Client: Which surface of the target, a HIT domain-containing protein from Actinomycetes, does the binder cover?

Consultant: A stretch of beta strands with the helices and loops around them. All structures and binding effects here come from computer prediction, not from experiments.

Client: The target sequence is: MSLYYFGNCRTEEQRAEMERLDAAGICLFCPEVLRAHEKQQVLWETAHWMVTPNEFPYAGTRLHLLLIPKEHVTDLLDLSPAARADFWEVLGAVRERYGLSNYGLGSRNGDSRYTGGTIRHLHVHVLVGTGDEDTREEAEADEGAAPAAFTPVRMKFSSTPHRS

The starting minibinder, with 70 residues, is: DFFDYDFKFKGDGYELEIEFYDIPNTAHFVFFYAYEEDGELVVEVILIRYNLKTGEEETKTLIFRKKLEQ

This is the structural model for those sequences.
């Protein structure tokens, strides 16, 4: 199975690069490749996970991290028992380091043709928004409040149509 | 409702946007799974809101189906 789903590439340059990497057997999210990337910062690691910022944060976020398992899998349920247990340790560390009392988590699991991913290596999104419920409720009670203060965290999913 | 969403099929694909606001002491979980079954595109989303102080949780499952064109 290829390491990438080329149908979700946005440009011909991206597709060509993904094709070269796939032919060479190089996965960008595998540990040795990710750690060696000059521009990608692995912020810290646990025994089974790596933490890195998302270069293209979703709309509405003030923090968008990727939690990337060291195992090359495409579904949370395919992780080894040790990696599944360690996920909660890496999540706890994110909460503590960033002082989070609220956050969102999202993952695409399974076949990238249907989930919209390009890289066939699991990565879990940590999403932290710019407002809270108390602030939103105050503004909604005051009709005419500026909507920008309450931009929701948005997770977008789409598929590329099947090619015949 | 603890999540807002906008879903539409587009050709033989789909677009889905899920929105949520930060809520104090709350974790939001979005488990997303999309697959083909019996000639249909199926999009399943499991949405969980968990209160970190009380342990209360709410779960909602969204399922969208469309027959695929050749």
């Amino acid at each position: 199975m290829s390491l990438y789903y080329f149908g979700n590439c946005r440009t011909e340059e991206q597709r060509a690069e993904m094709e070269r990497l796939d032919a060479a057997g190089i996965c960008l999210f595998c540990p040795e490749v990710l750690r060696a990337h000059e521009k990608q910062q692995v912020l810290w690691e646990t025994a089974h996970w790596m933490v890195t910022p998302n270069e293209f944060p979703y709309a509405g976020t003030r923090l968008h991290l990727l939690l990337i398992p060291k195992e090359h899998v495409t579904d949370l349920l395919d992780l080894s028992p040790a990696a599944r247990a360690d996920f909660w340790e890496v999540l706890g560390a994110v909460r503590e380091r960033y002082g989070l009392s609220n956050y969102g988590l999202g993952s695409r699991n399974g076949d990238s043709r249907y989930t919209g991913g390009t890289i066939r290596h699991l990565h879990v999104h940590v999403l932290v928004g710019t407002g809270d419920e108390d602030t939103r409720e105050e503004a909604e009670a005051d009709e005419g409040a500026a909507p920008a203060a309450f931009t929701p965290v948005r997770m977008k999913f789409s598929s590329t149509p099947h090619r015949s | 409702d603890f999540f807002d969403y906008d879903f539409k099929f587009k050709g033989d694909g789909y677009e889905l946007e899920i929105e949520f606001y930060d809520i104090p002491n709350t974790a939001h979980f979005v488990f997303f799974y999309a697959y083909e079954e019996d000639g249909e595109l199926v999009v399943e989303v499991i949405l969980i809101r968990y209160n970190l102080k009380t342990g209360e949780e709410e779960t909602k499952t969204l399922i969208f189906r469309k027959k695929l064109e050749q």

The first mutant combines binder substitutions I23E and L52W, in loops, with Y33F in strand 3. Do they leave predicted binding intact?

Consultant: The start has no reliable pose, so its contacts are unknown. Predicted binding improves, and this mutant becomes the reference, our best so far. W52 lies against target R95, S101, N102 and Y103, F33 meets target N109, and E23 only grazes the target. The broad indole plausibly helps, but the credit cannot be divided.

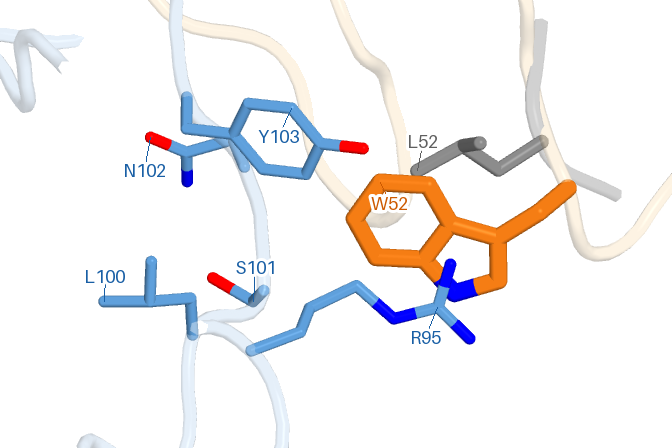
L52W beside target R95, S101, N102 and Y103, with the old side chain gray, the new one orange and target residues blue. In every panel, a dashed line is a polar contact in that particular model; a bond that most other predictions lack is treated as absent in the text.

Client: Binder F29, in strand 3, rests on target W88 and L105. With F29L, is predicted binding stronger or weaker?

Consultant: Much weaker, with no dependable pose. Leucine is probably too small for this hydrophobic patch.

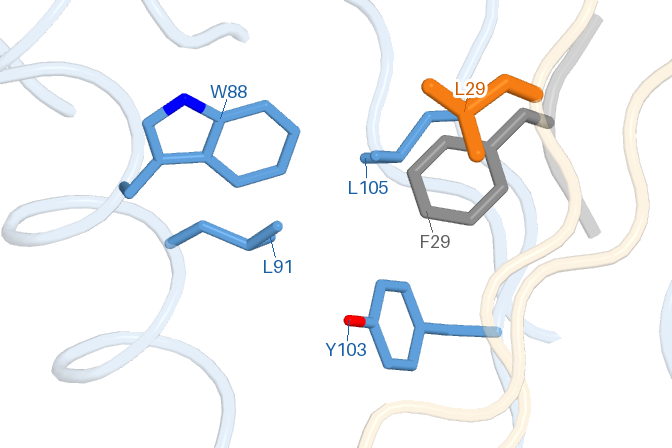
F29L with target W88, L91, Y103 and L105.

Client: Binder F32, in the same strand, hydrogen-bonds through its backbone to target S107 and N109 and touches T115 and F157. How does F32L alter the interaction?

Consultant: The modelled interaction is enhanced, making this the reference. L32 keeps those contacts, while binder F20 gains target M155 and binder F29 gains target L91. A smaller side chain may let the neighbours settle closer.

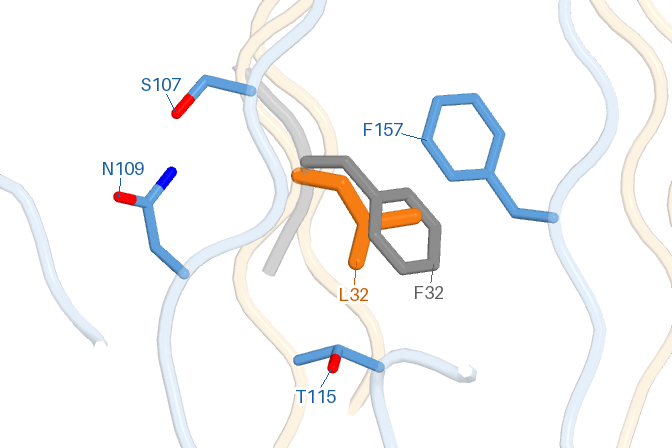
F32L with target S107, N109, T115 and F157.

Client: Binder E23 just brushes target S101 and N102. Could E23A give a tighter hold?

Consultant: No, a looser one is predicted. Alanine brushes the same residues, though binder F33 loses target D75 and binder W52 loses target N102. The effect seems indirect, perhaps through the loop's shape.

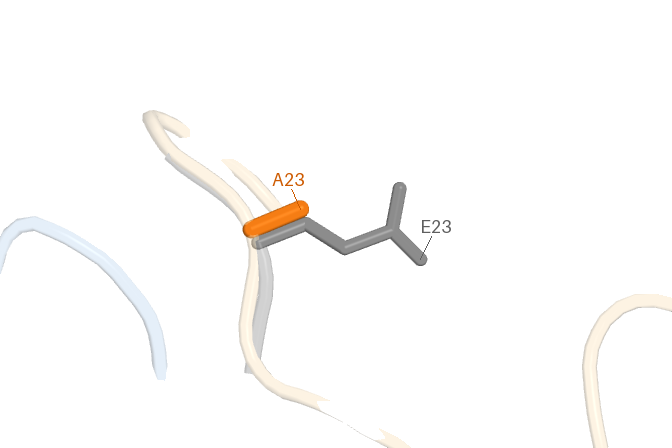
E23A, with no target residue close enough to draw.

Client: In binder strand 2, Y14 hydrogen-bonds to target Y114 and S159, and L16 pairs with target F157. Binder F33 touches target D75, L77 and N109. Do Y14R, L16F and F33M together leave binding intact?

Consultant: No, predicted binding suffers badly, and no convincing pose remains. Three contact sites change at once, so none can be singled out.

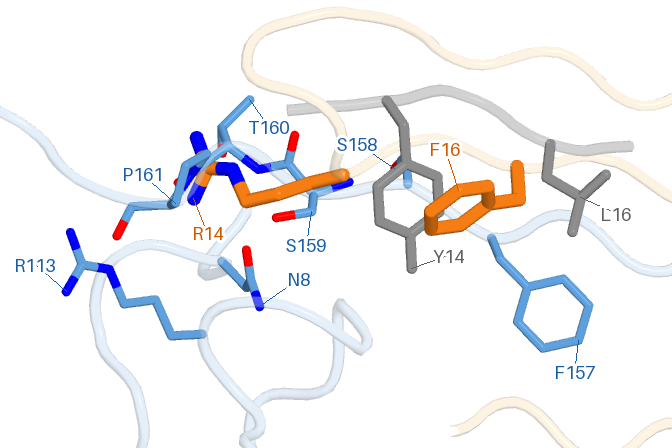
Y14R and L16F laid onto the earlier design's pose, near target R113, F157, S158 and S159.

Client: Take F33H alone, replacing the ring against target D75, L77 and N109. Stronger or weaker?

Consultant: Weaker, in the prediction. Histidine loses L77 and only skims target D75, N109 and G110, while binder A34 loses its backbone bond to N109. A smaller, polar ring probably suits the leucine surface less well.

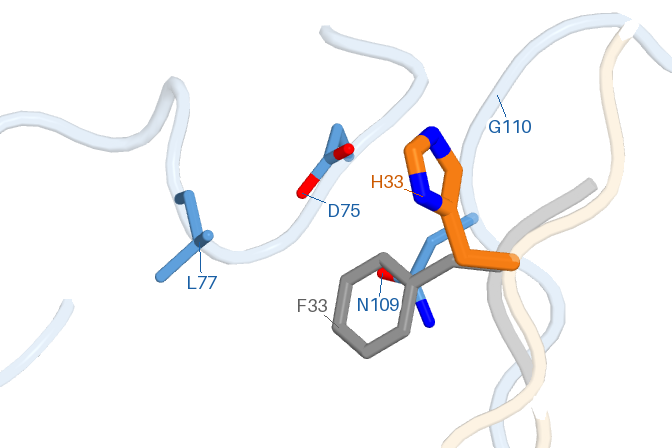
F33H with target D75, L77, N109 and G110.

Client: Binder K10, in strand 1, has no lasting contact with the target. What does K10F do to the interaction?

Consultant: It enhances the computed interaction, and this mutant becomes the reference. F10 has no lasting contact either, so the interface does not explain the gain.

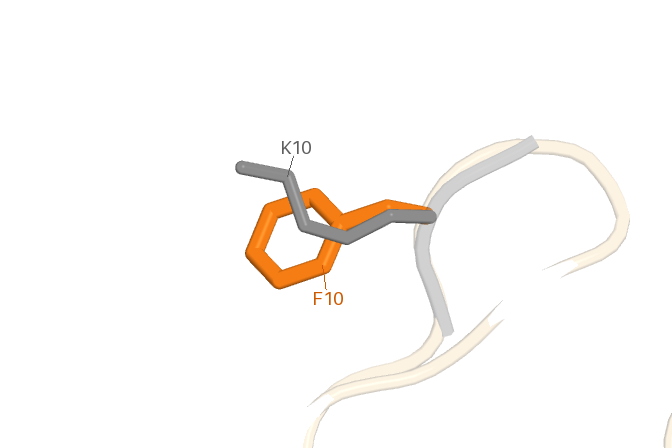
K10F, with no target residue near enough to show.

Client: Binder H28, in strand 3, pairs its backbone with target Y103 and L105. Could H28N tighten the hold?

Consultant: No, the predicted hold is far looser. Asparagine keeps the pairing and adds a bond to Y103's backbone, but binder F20 loses target G104 and binder Y21 loses target F150 and T151. Histidine may help position those neighbours.

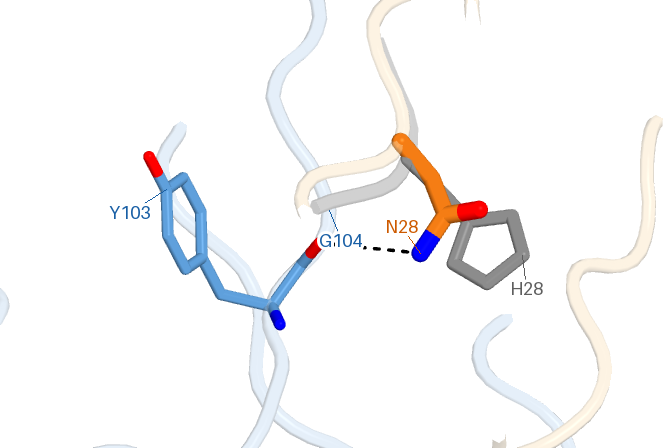
H28N with target Y103 and G104.

Client: Binder E15, in strand 2, lightly touches target K156, F157 and S158. Does binding survive E15R?

Consultant: It is predicted to be severely impaired. Arginine skims only F157 and S158, and binder D22 loses its bond to target G129. Putting a positive charge near K156 may be the cost.

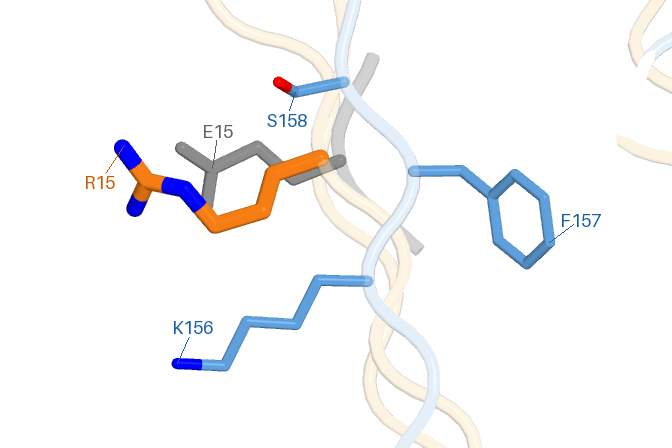
E15R with target K156, F157 and S158.

Client: Binder F29 now contacts target W88, L91, Y103 and L105. Is F29M stronger or weaker?

Consultant: Weaker, as modelled. Methionine keeps only W88 and L105. Together with the leucine result, this suggests the patch needs an aromatic ring's breadth as well as hydrophobicity.

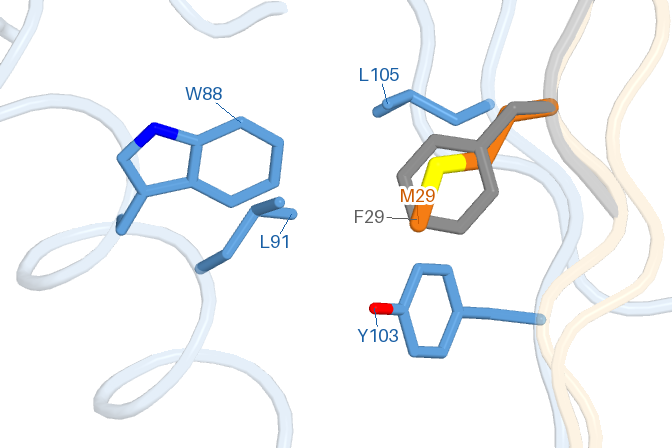
F29M with target W88, L91, Y103 and L105.

Client: In binder strand 3, V30 touches target M155 and F157, F33 sits by target D75 and L77, and E36 hydrogen-bonds to target Y114. How do V30T, F33D and E36I alter the interaction?

Consultant: The predicted interaction is greatly diminished. T30 loses M155, D33 puts a negative charge beside D75, and I36 touches Y114 without the hydrogen bond. Any of these could contribute.

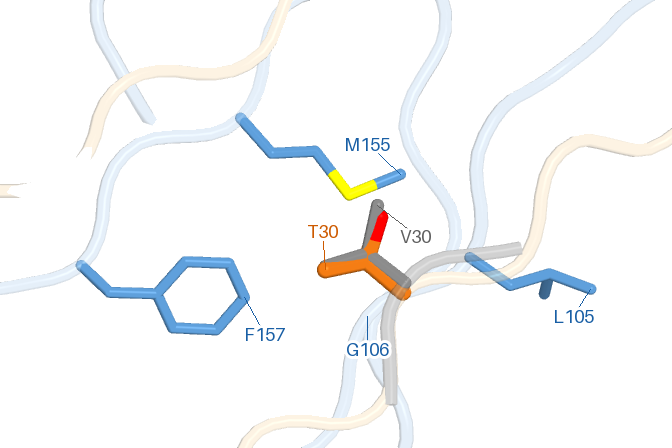
V30T with target L105, G106, M155 and F157.

Client: Binder L32 lies against target T115 and F157. Could its isomer, through L32I, hold tighter?

Consultant: No, a far looser hold is expected. The backbone bonds and F157 contact persist, but T115 is lost. Branching next to the backbone probably fits poorly here, and both leucine and phenylalanine avoid it.

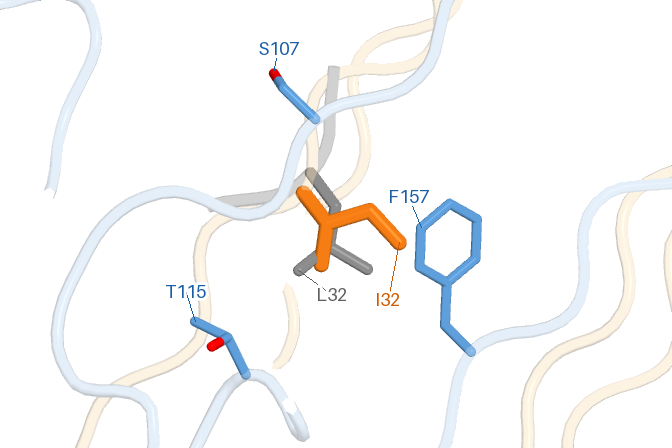
L32I with target S107, T115 and F157.

Client: Binder D12, in a loop, grazes target P161, L16 pairs with target F157, and L32 touches F157 and T115. Do D12N, L16P and L32V leave binding intact?

Consultant: No, computed binding drops sharply. N12 has no stable contact, and V32 loses T115, as isoleucine does. P16 retains a backbone bond to F157, though proline generally strains strands. Their separate shares are unknown.

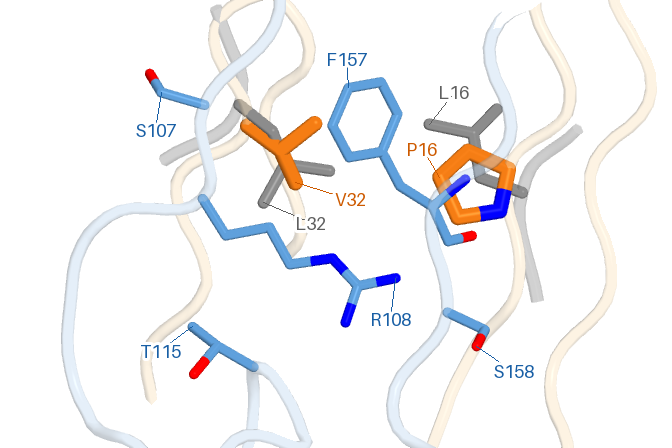
L32V and L16P with target S107, R108, T115, F157 and S158.

Client: Binder Y14 bonds to target Y114's backbone, L32 touches target T115 and F157, and W52 covers target R95 and S101 to Y103. With Y14F, L32I and W52K, is binding stronger or weaker?

Consultant: Far weaker in the prediction, without a trustworthy pose. L32I is already costly alone, so the price of losing the hydroxyl or the indole is unclear.

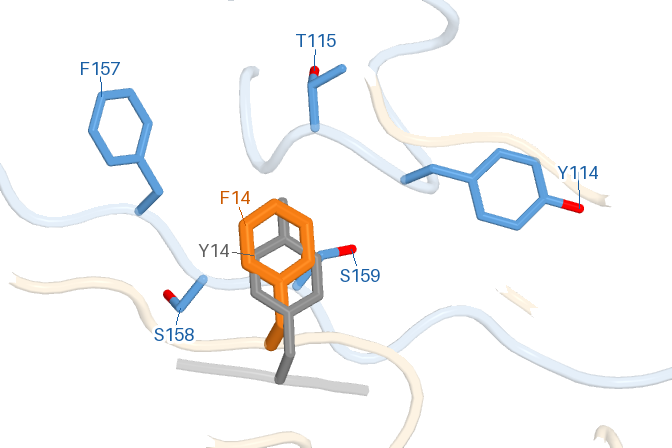
Y14F laid onto the earlier design's pose, near target Y114, T115, F157, S158 and S159.

Client: Binder V30 pairs with target L105 and S107, its side chain against M155 and F157. How does V30R change things?

Consultant: The modelled interaction is greatly diminished. The pairing stays, but F157 is lost, and binder Y21 comes away from target F150 to P152. A long, charged side chain seems ill suited to this nonpolar spot.

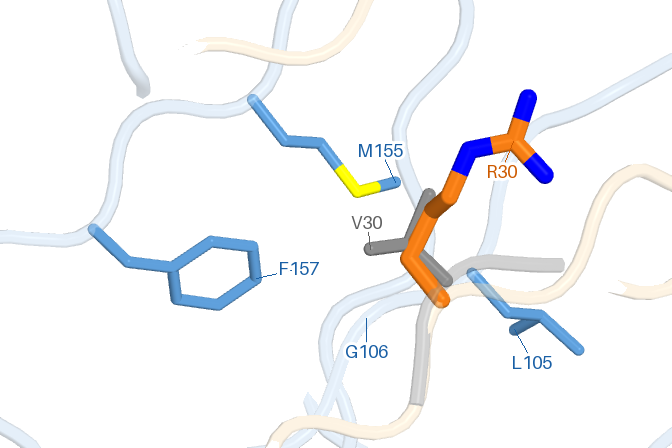
V30R with target L105, G106, M155 and F157.

Client: Could V30H, at that same spot by target M155 and F157, give a tighter hold?

Consultant: No, a much looser one is predicted. Histidine adds a bond to target L105's backbone but loses F157. Every replacement here is more polar than valine and gives up one of its two hydrophobic partners, suggesting that a compact, nonpolar residue fits best.

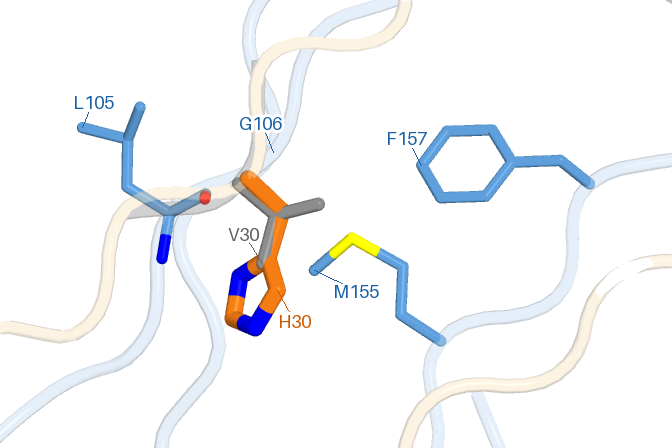
V30H with target L105, G106, M155 and F157.

Client: Binder F31, in strand 3, leans on target L76, L105 and S107. Does F31I leave binding intact?

Consultant: No, it impairs predicted binding. Isoleucine loses L105 and only brushes target L76, S107 and N109, probably because it lacks the ring's reach.

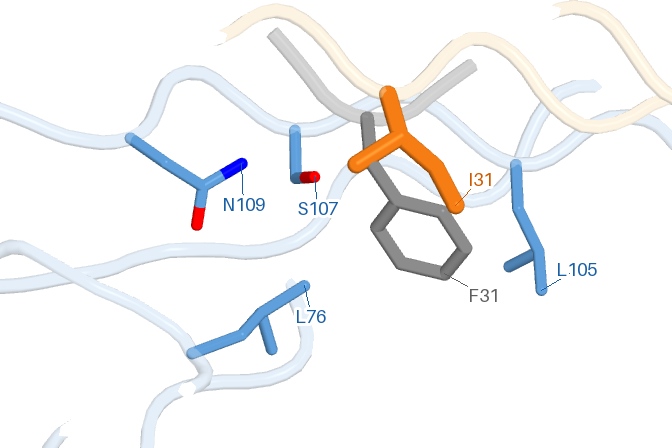
F31I with target L76, L105, S107 and N109.

Client: Binder W52 spans target R95, S101, N102 and Y103. Is W52E stronger or weaker?

Consultant: Much weaker, as computed. Glutamate forms a salt bridge with R95 and a hydrogen bond to Y103, yet leaves S101 and N102, while binder F29 and F31 lose contacts. Broad coverage apparently matters more here than charge pairing.

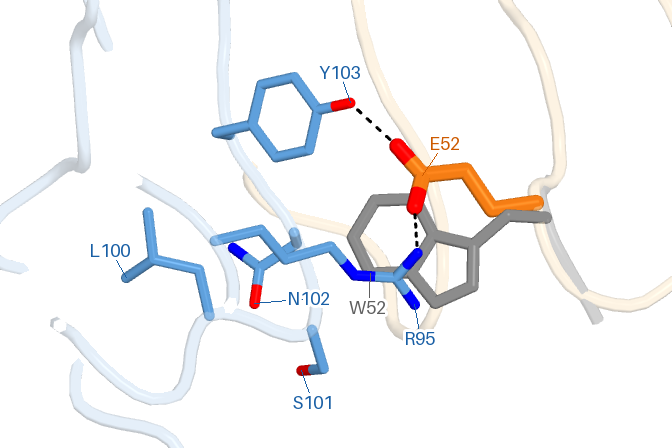
W52E with target R95, S101, N102 and Y103.

Client: Which design is best overall?

Consultant: The one carrying K10F, I23E, F32L, Y33F and L52W. It is predicted to bind far better than the start, with a confidently modelled interface.

Its sequence is: DFFDYDFKFFGDGYELEIEFYDEPNTAHFVFLFAYEEDGELVVEVILIRYNWKTGEEETKTLIFRKKLEQ

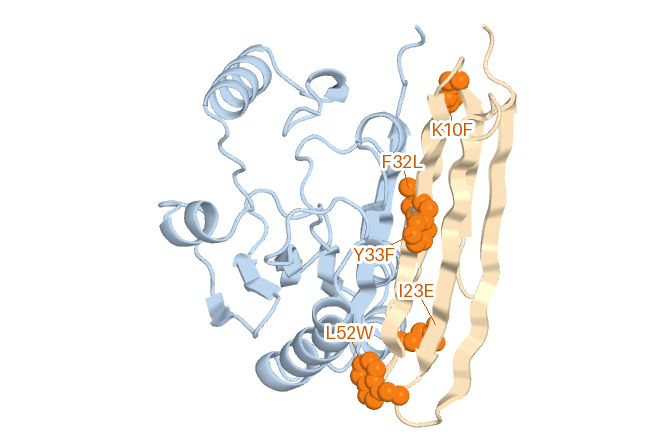
The final complex, with the target pale blue, the binder pale orange and side chains that differ from the start as orange spheres.

Client: What does this target want from a binder?

Consultant: The predictions favor two strands that extend the target's sheet. Binder residues 14 to 20 pair with target V153 to S159, and residues 26 to 34 with target Y103 to N109.

On the binder, they favor phenylalanines at 29, for target W88 and L91, at 31, for L76 and L105, and at 33, for L77. On the strand's other face, they favor valine at 30, against target M155 and F157, and leucine at 32, reaching T115. Tryptophan at 52 covers the area around target Y103.

Binder H28, E15, E23 and F10 also do better than their alternatives, for less certain reasons. Binder E17 and E19 form salt bridges with target R154, though neither is varied.

The predictions argue against shrinking the aromatic side chains at 29, 31, 33 and 52, putting bulky polar residues at 30, isoleucine at 32 or a positive charge at 15, and trading broad packing for a hydrogen bond or salt bridge.